# Reshaping a helical minibinder against a RodZ-like domain

The target was the cytoskeleton protein RodZ-like C-terminal domain-containing protein from Roseomonas sp. TAS13, possibly just one domain of it. All structures and outcomes here were computed, with binding judged from predicted interfaces rather than measured.

Target: MIKRQDGQGRIVLRAAPGPGEGSWVQIRAKGASRPLLSRLLRPGETYTVPAGEGMTLTTGKADALEIIVDGQTSPFLAGRTNVVRDIPLDPDRLRNPAPAGG

Starting design, 79 residues: SNNSGSQSAFMLIKLNEFRAKVEKLAKSGKADPKVVKKIQKIIAEAEKILKDPNMTAKQRDKAADLIEKAEDLYYDLID

Predicted structure:
């Protein structure tokens, strides 16, 4: 079994295709003042998250964004519609997100 | 107005936060004033677009590109 590592670009962000407004995405690495990415993903655009640890994602419109991990849509954003901040860009956490806090 | 809601509101909030950072930099006197002025002009242009109640999808995309450009200039400047 070939083990994937965080350095392999396992996470892809995709703005939902169609007539929507896209989703602003901001990716910030731990300790960095400058975001790695800060831009609007237009409908249908994708961005492959580079290898690394300690990155977080903020999206301006969660229901317009799909987080794809190893080719499968993460359930992390299911049911979220608006701004979601500080999403861990960690494949394992995105594949098996903790239940919404009670 | 046909503002689709959270995305445009997010961009405007983001722009307002960014404007405050640029104003702080301007008051510090540590940055090239020509670049600061250019950033401020871009912010003003983006803000005008985002506050237009008849903003089209193309205008929203332009505002997004302007914000990205202004941020790139800002971070290049303080780097």
């Amino acid at each position: 079994m070939i083990k994937r590592q965080d350095g392999q670009g396992r996470i892809v962000l995709r703005a939902a295709p169609g007539p929507g407004e896209g989703s602003w995405v901001q990716i910030r690495a731990k300790g960095a003042s400058r975001p790695l990415l800060s831009r609007l993903l237009r409908p249908g655009e994708t961005y492959t998250v580079p290898a690394g640890e300690g990155m977080t994602l903020t999206t301006g419109k969660a229901d317009a964004l799909e987080i794809i991990v190893d080719g499968q849509t993460s359930p992390f954003l299911a049911g979220r519609t608006n701004v979601v901040r500080d999403i861990p860009l960690d494949p394992d956490r995105l594949r098996n997100p903790a239940p919404a806090g009670g | 107005s046909n503002n689709s809601g959270s995305q445009s509101a997010f961009m405007l909030i983001k722009l307002n936060e960014f404007r405050a950072k640029v104003e702080k930099l301007a008051k510090s006197g540590k940055a090239d004033p020509k670049v600061v002025k250019k950033i401020q002009k871009i912010i003003a242009e983006a803000e005008k677009i985002l506050k237009d109640p008849n903003m089209t999808a193309k205008q929203r995309d332009k505002a997004a590109d302007l914000i990205e450009k202004a941020e790139d200039l800002y971070y290049d400047l303080i780097d």

The binder lay with helices 1 and 3 against the target's strands and adjoining loops. Its Q7, F10, M11, K14, A64 and I67 surrounded target W24, and Q7 also hydrogen-bonded to that residue's backbone. Along helix 3, binder R60 met target E21, and Y75 rested against target R34 and P35. Binder D61 and D65 formed salt bridges with target R42, while D72 and D76 did so with target R34.

Each mutant was built from, and compared with, the working design, meaning the best one so far.

## 1. K14M, E71Q, D72E

The modelled interface was essentially unchanged, and the starting design was kept. M14 covered target W24 as lysine had, but gave up a hydrogen bond to target S38, which Q71 still engaged. E72 only grazed target R34, so the original salt bridge seemed dispensable in this combination.

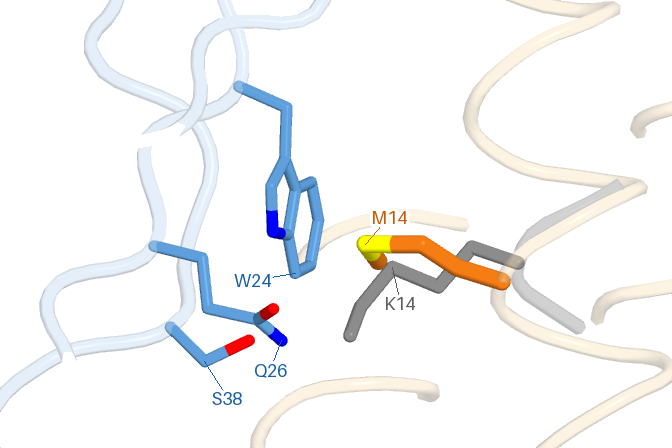
K14M near target W24, Q26 and S38, with the old side chain gray, the new one orange and target residues blue. Dashes in these pictures mark polar contacts in a single prediction; the discussion ignores those that don't recur across predictions.

## 2. R60M, A64P, E71R

These changes were predicted to impair binding severely. M60 lost arginine's hold on target E21, and R71 traded the hydrogen bond to target S38 for contact with P35. Binder positions 64 and 67 both came away from target W24. Proline lacks a backbone amide hydrogen and may have distorted helix 3.

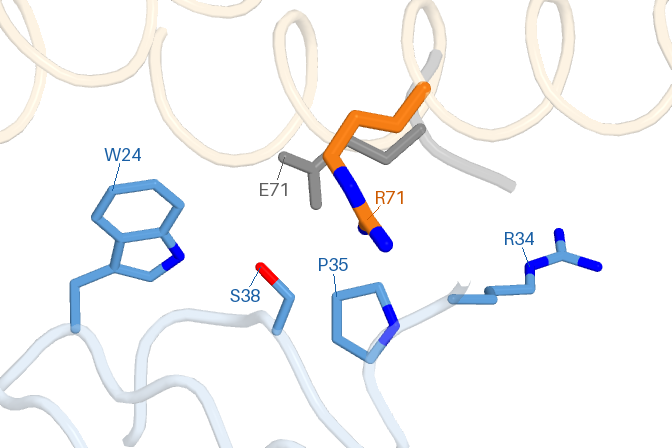
E71R beside target W24, R34, P35 and S38.

## 3. S6E, D65W, D72Q

The modelled interface deteriorated sharply. E6 touched target N82 without serine's hydrogen bond, and neither W65 nor Q72 found a steady partner. The salt bridges from both positions disappeared, as did that from binder D76, plausibly leaving helix 3 poorly matched to target R42 and R34.

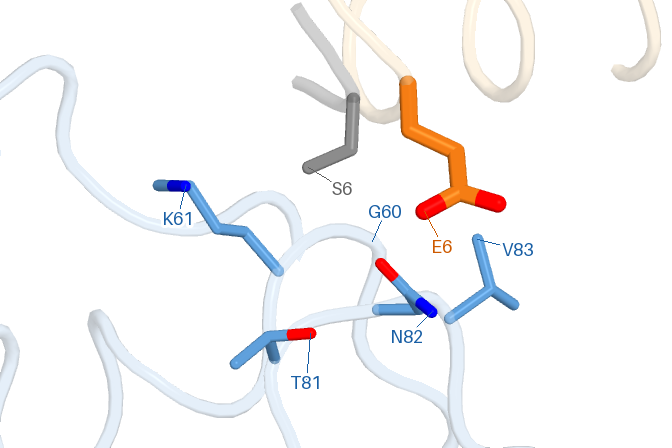
S6E with target G60, K61, T81, N82 and V83.

## 4. D65A, E68M, Y75Q

Predicted binding fell steeply, and the mutant could not be placed reliably. The changes removed helix 3 side chains that had paired with target R42, leaned against R39 and covered R34 and P35. Without a dependable structure, their separate effects were unknown.

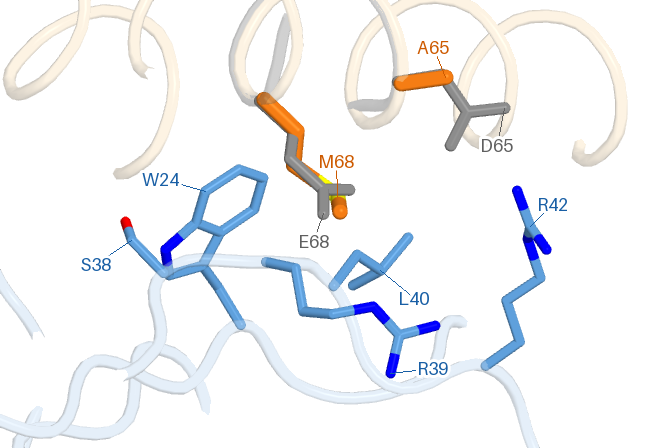
E68M and D65A laid onto the earlier design's pose, near target W24, S38, R39, L40 and R42.

## 5. R60E, D65E, Y75T

This mutant modelled far worse, with no trustworthy binding position. R60E put an acid where arginine had met target E21, so repulsion was plausible. D65E lengthened the partner of target R42 while keeping its charge, and Y75T removed the ring beside target R34 and P35.

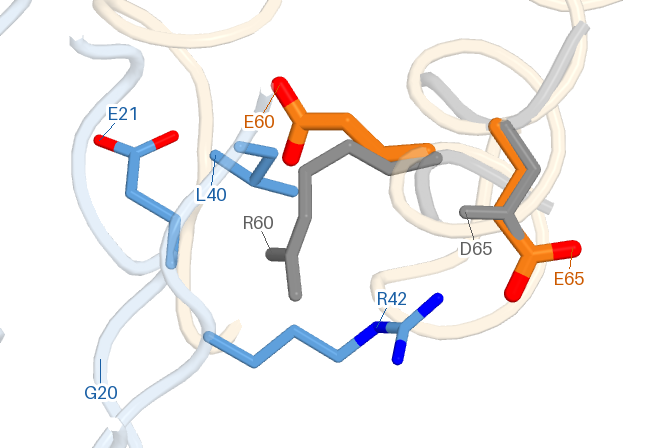
R60E and D65E laid onto the earlier design's pose, beside target G20, E21, L40 and R42.

## 6. Q7E, E68D, D72Q

A large deterioration of the modelled interface followed. E7 still hydrogen-bonded to the backbone of target W24 and added a bond to that of K61, but left L40. The shorter D68 no longer held target R39, and neutral Q72 lost R34. Placing a charge among the backbone groups around position 7 may also have been costly.

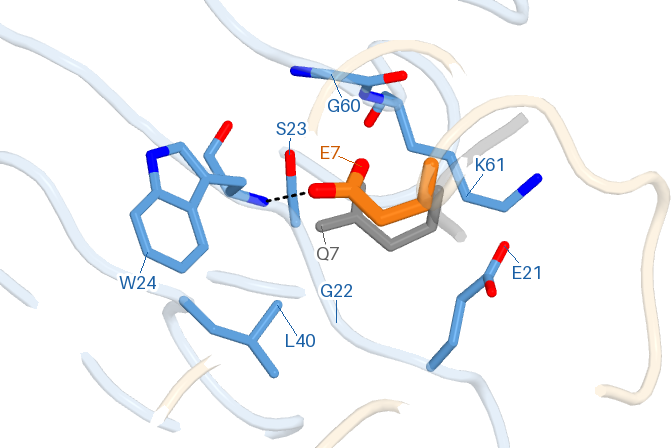
Q7E among target E21, G22, S23, W24, L40, G60 and K61.

## 7. Q7R, D72Y

The pair was predicted to impair binding greatly. Glutamine had nestled among target E21, S23, W24, L40 and K61, whereas R7 made only a backbone hydrogen bond to E21, suggesting that arginine did not fit. Y72 merely brushed target R34, replacing a salt bridge.

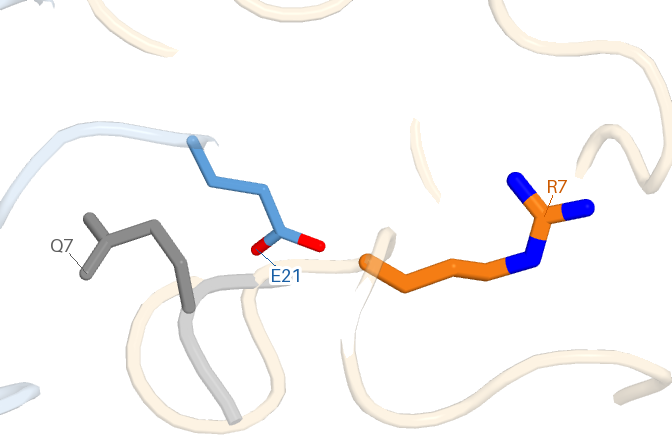
Q7R near target E21, with the old binder laid onto the new pose.

## 8. R60K, D61R, D72L

The modelled interface deteriorated. The binder shifted, and its K14 left target W24. K60 formed a salt bridge with target E21, but R61 exchanged aspartate's bridge to the positive target R42 for contact with L40. L72 found no lasting partner in place of target R34.

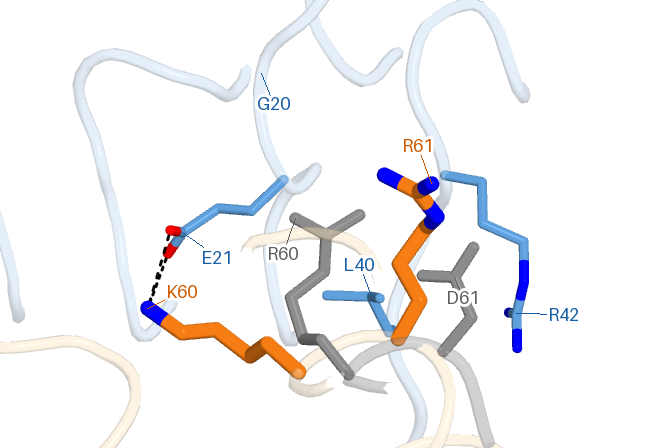
D61R and R60K near target G20, E21, L40 and R42.

## 9. R60L, D61F, E68D

The changes were predicted to improve binding, and this mutant became the working design. L60 lay against target E21 and L40, while F61 spread over E21, L40, R42 and P43. Long charged side chains have nonpolar stems, and covering these along with target L40 plausibly outweighed the lost salt bridge. Binder Q7 gained a hydrogen bond to target E21, although D68 hardly reached the target and E71 lost its bond to target S38.

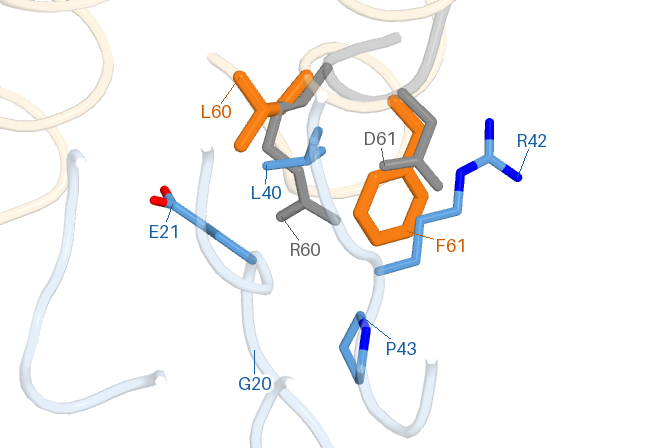
D61F and R60L with target G20, E21, L40, R42 and P43.

## 10. Q7K, K21Q, F61D

Predicted binding was much poorer, and no reliable complex emerged. K21Q removed a positive charge near target R28, in principle a benefit. However, Q7K replaced an amide bonded to target E21, G22 and W24, and F61D removed the ring covering target L40 and R42.

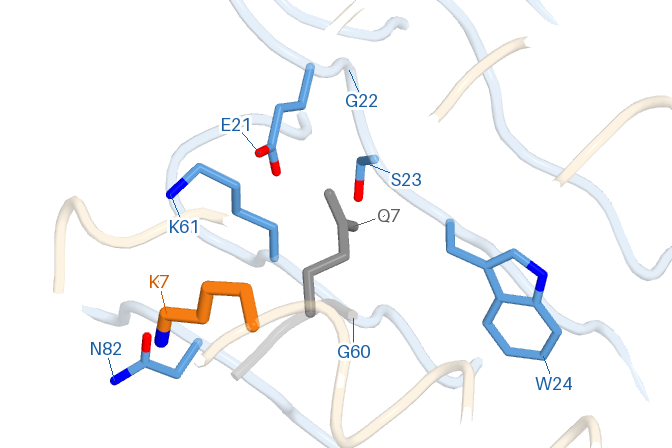
Q7K laid onto the earlier design's pose, among target E21, G22, S23, W24, G60, K61 and N82.

## 11. Q7S, F10Y, Y75Q

The model deteriorated badly, leaving the binder's placement uncertain. Serine may have been too short to reproduce the hydrogen bonds of Q7. F10Y added a hydroxyl to a ring seated among target W24, T58, G60 and V83, while Y75Q removed the ring against target R34.

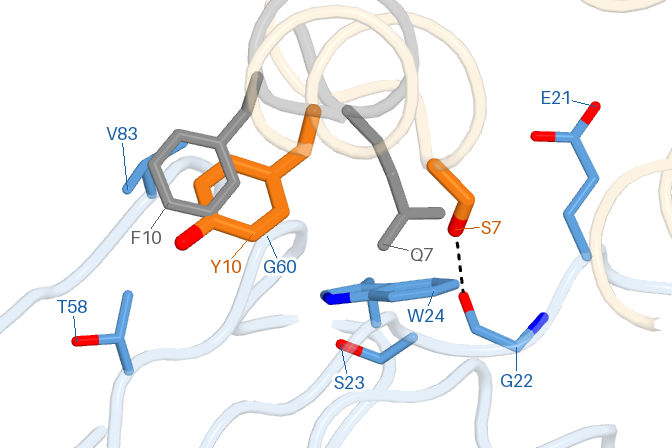
Q7S and F10Y with target E21, G22, S23, W24, T58, G60 and V83.

## 12. F10S, L60I, F61M

Binding was predicted to suffer heavily. Of the former partners of F10, S10 kept only target W24. I60 retained just target E21 and M61 just P43, so both left L40. Binder D68 gained a salt bridge to target R42, but this apparently could not offset the lost nonpolar contact.

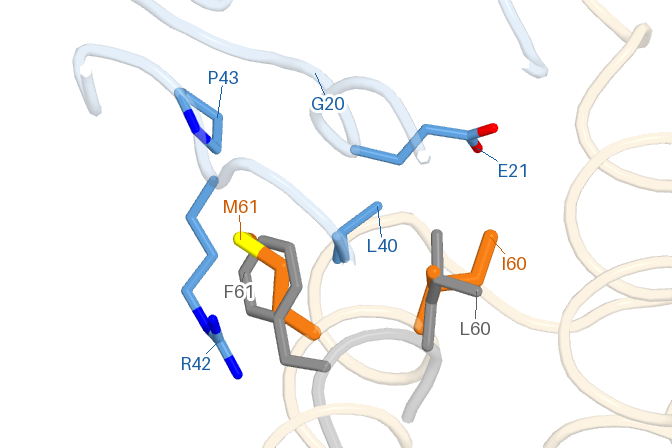
F61M and L60I beside target G20, E21, L40, R42 and P43.

## 13. Q7N, K14I, A57L

The modelled interface improved, and all three changes were carried forward. The shorter N7 preserved the amide's hydrogen bonds to target E21 and the backbones of G22 and W24, adding a backbone bond to E21. I14 offered target W24 a nonpolar neighbor, though lysine's bond to target Q26 was lost. L57 rested against target G20 and E21, where alanine had scarcely reached G20. Any of these could have contributed.

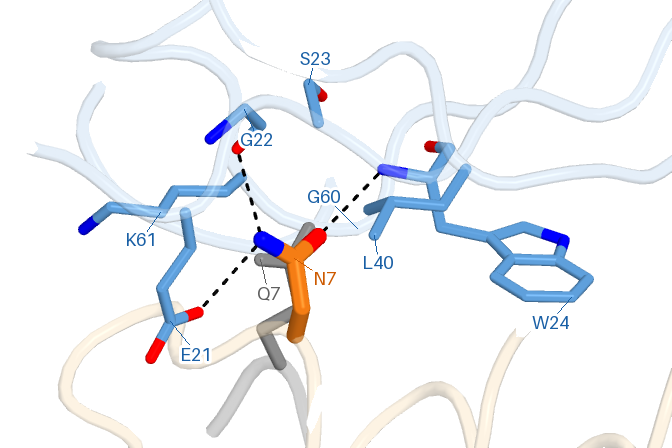
Q7N among target E21, G22, S23, W24, L40, G60 and K61.

## 14. F10W, D68H, E71R

This combination was predicted to impair binding. W10 kept the partners of phenylalanine and also reached target R85, while H68 and R71 lost what had been only faint contacts near target S38. The contacts did not explain the decline, though removing two acids opposite an arginine-rich surface may have mattered.

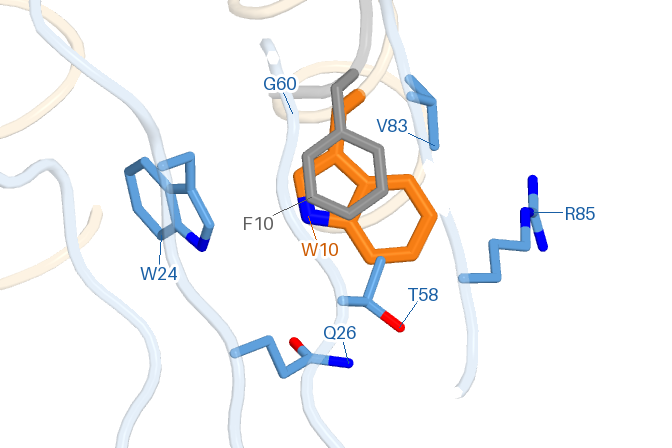
F10W with target W24, Q26, T58, G60, V83 and R85.

## 15. N7G, F61A, Y75L

The modelled interface deteriorated drastically, with no credible docking arrangement. Glycine removed the amide that had bonded to target E21, G22 and W24. Alanine removed the ring over target L40 and R42, and leucine replaced the one against R34. Several separate footholds had been altered at once.

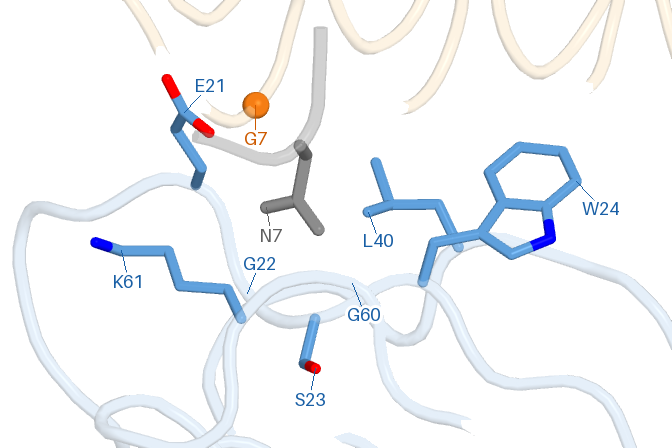
N7G laid onto the earlier design's pose, near target E21, G22, S23, W24, L40, G60 and K61.

## 16. G5I, S6K, I67H

Predicted binding dropped markedly. I5, in the loop before helix 1, touched target E21 and lost glycine's backbone bond to target N82. K6 made a backbone bond to target E21, and H67 stayed against W24. The contacts explained little, although a polar histidine may have suited target W24 less than isoleucine did.

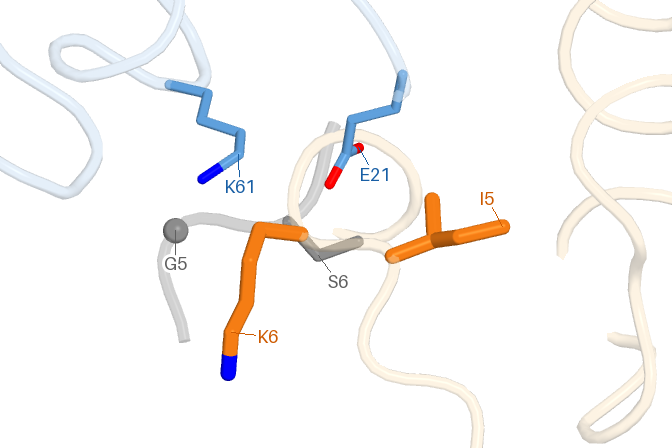
G5I and S6K near target E21 and K61, with the old binder laid onto the new pose.

## 17. L60F, D68E

The two changes improved the modelled interface and entered the working design. F60 spanned target E21 and L40, where leucine had by then touched only E21. The restored E68 lay against target W24 and R39 and hydrogen-bonded to the backbone of L40, all largely beyond aspartate's reach. Binder S6 and N7 also gained bonds to the backbone of target G60, while backbone bonds from binder G5 and N7 to target N82 and E21 were lost.

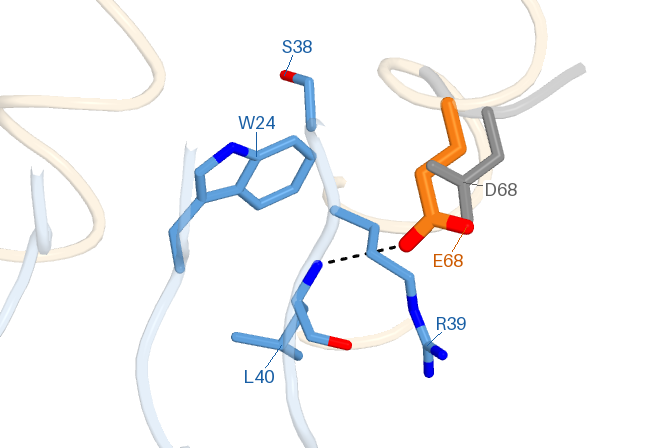
D68E beside target W24, S38, R39 and L40.

## 18. S6N, F60R, A64V

The mutant was predicted to bind far less well and had no dependable placement. S6N enlarged a residue bonded to target G60, and F60R replaced the ring over target E21 and L40. A64V added a branched side chain, less favorable in helices, that may have crowded target W24 and L40.

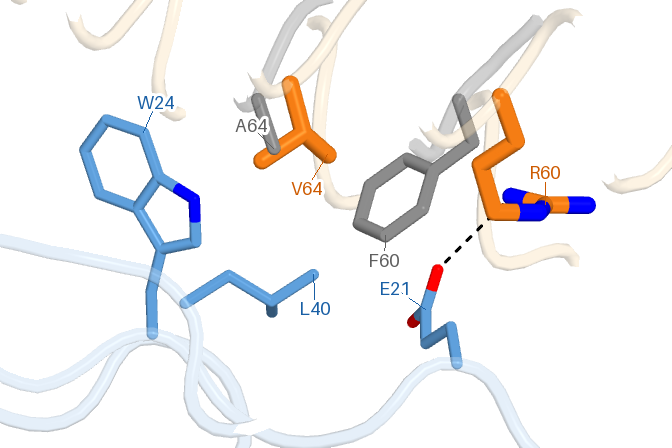
A64V and F60R with target E21, W24 and L40.

## 19. L57A, E71D, Y75H

The modelled interface deteriorated, so the working design stayed. A57 lost target G20 and E21, and the shorter D71 lost its hydrogen bond to target S38. H75 bonded to target R34 but left P35, and the salt bridge from binder D72 to R34 disappeared.

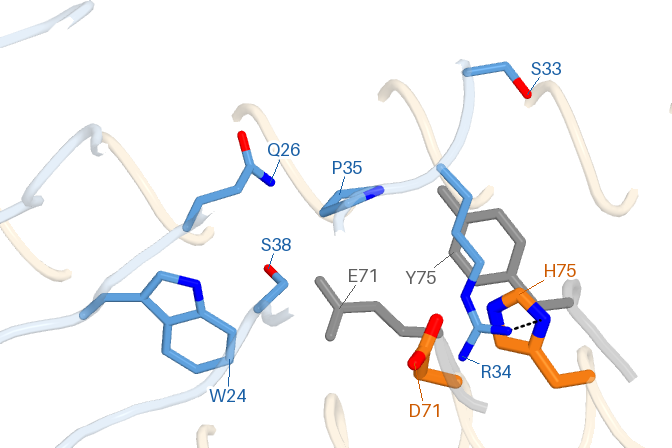
Y75H and E71D near target W24, Q26, S33, R34, P35 and S38.

## The final design and what the target wants

Mutant 17 was the best overall, with a confidently modelled interface and far better predicted binding than the start. It carried Q7N, K14I, A57L, R60F and D61F, with position 68 back at glutamate.

Final design: SNNSGSNSAFMLIILNEFRAKVEKLAKSGKADPKVVKKIQKIIAEAEKILKDPNMTLKQFFKAADLIEKAEDLYYDLID

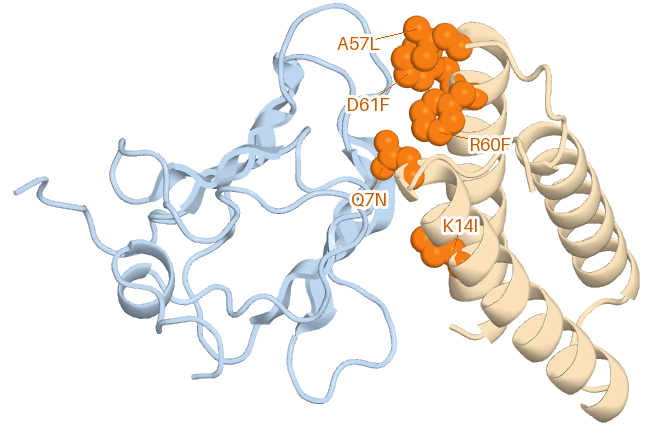
The final complex, with the target pale blue, the binder pale orange and side chains that differ from the start as orange spheres.

Since changes always came in groups, preferences at single positions remain inferences. The predictions favored a nonpolar surround for target W24, supplied by binder F10, M11, I14, A64 and I67. They favored a neutral amide, asparagine or glutamine, at binder position 7 to bond with target E21, G22 and W24.

On helix 3, they favored leucine at 57 against target G20 and E21, and phenylalanines at 60 and 61 over target E21 and L40. Shape seemed to count alongside hydrophobicity, since methionine or isoleucine at 60 appeared only in poorer mutants. Further along, the favored arrangement had D65 paired with target R42, E68 reaching the backbone of target L40, and Y75 against target R34 and P35. Binder E71 and D72 added polar contacts to target S38 and R34, though these could sometimes be lost without a net penalty.

The predictions argued against charged or very small residues at binder position 7, shrinking the rings at 10, 61 or 75, proline or valine at 64, and new positive charges on helix 3 facing the target's arginines.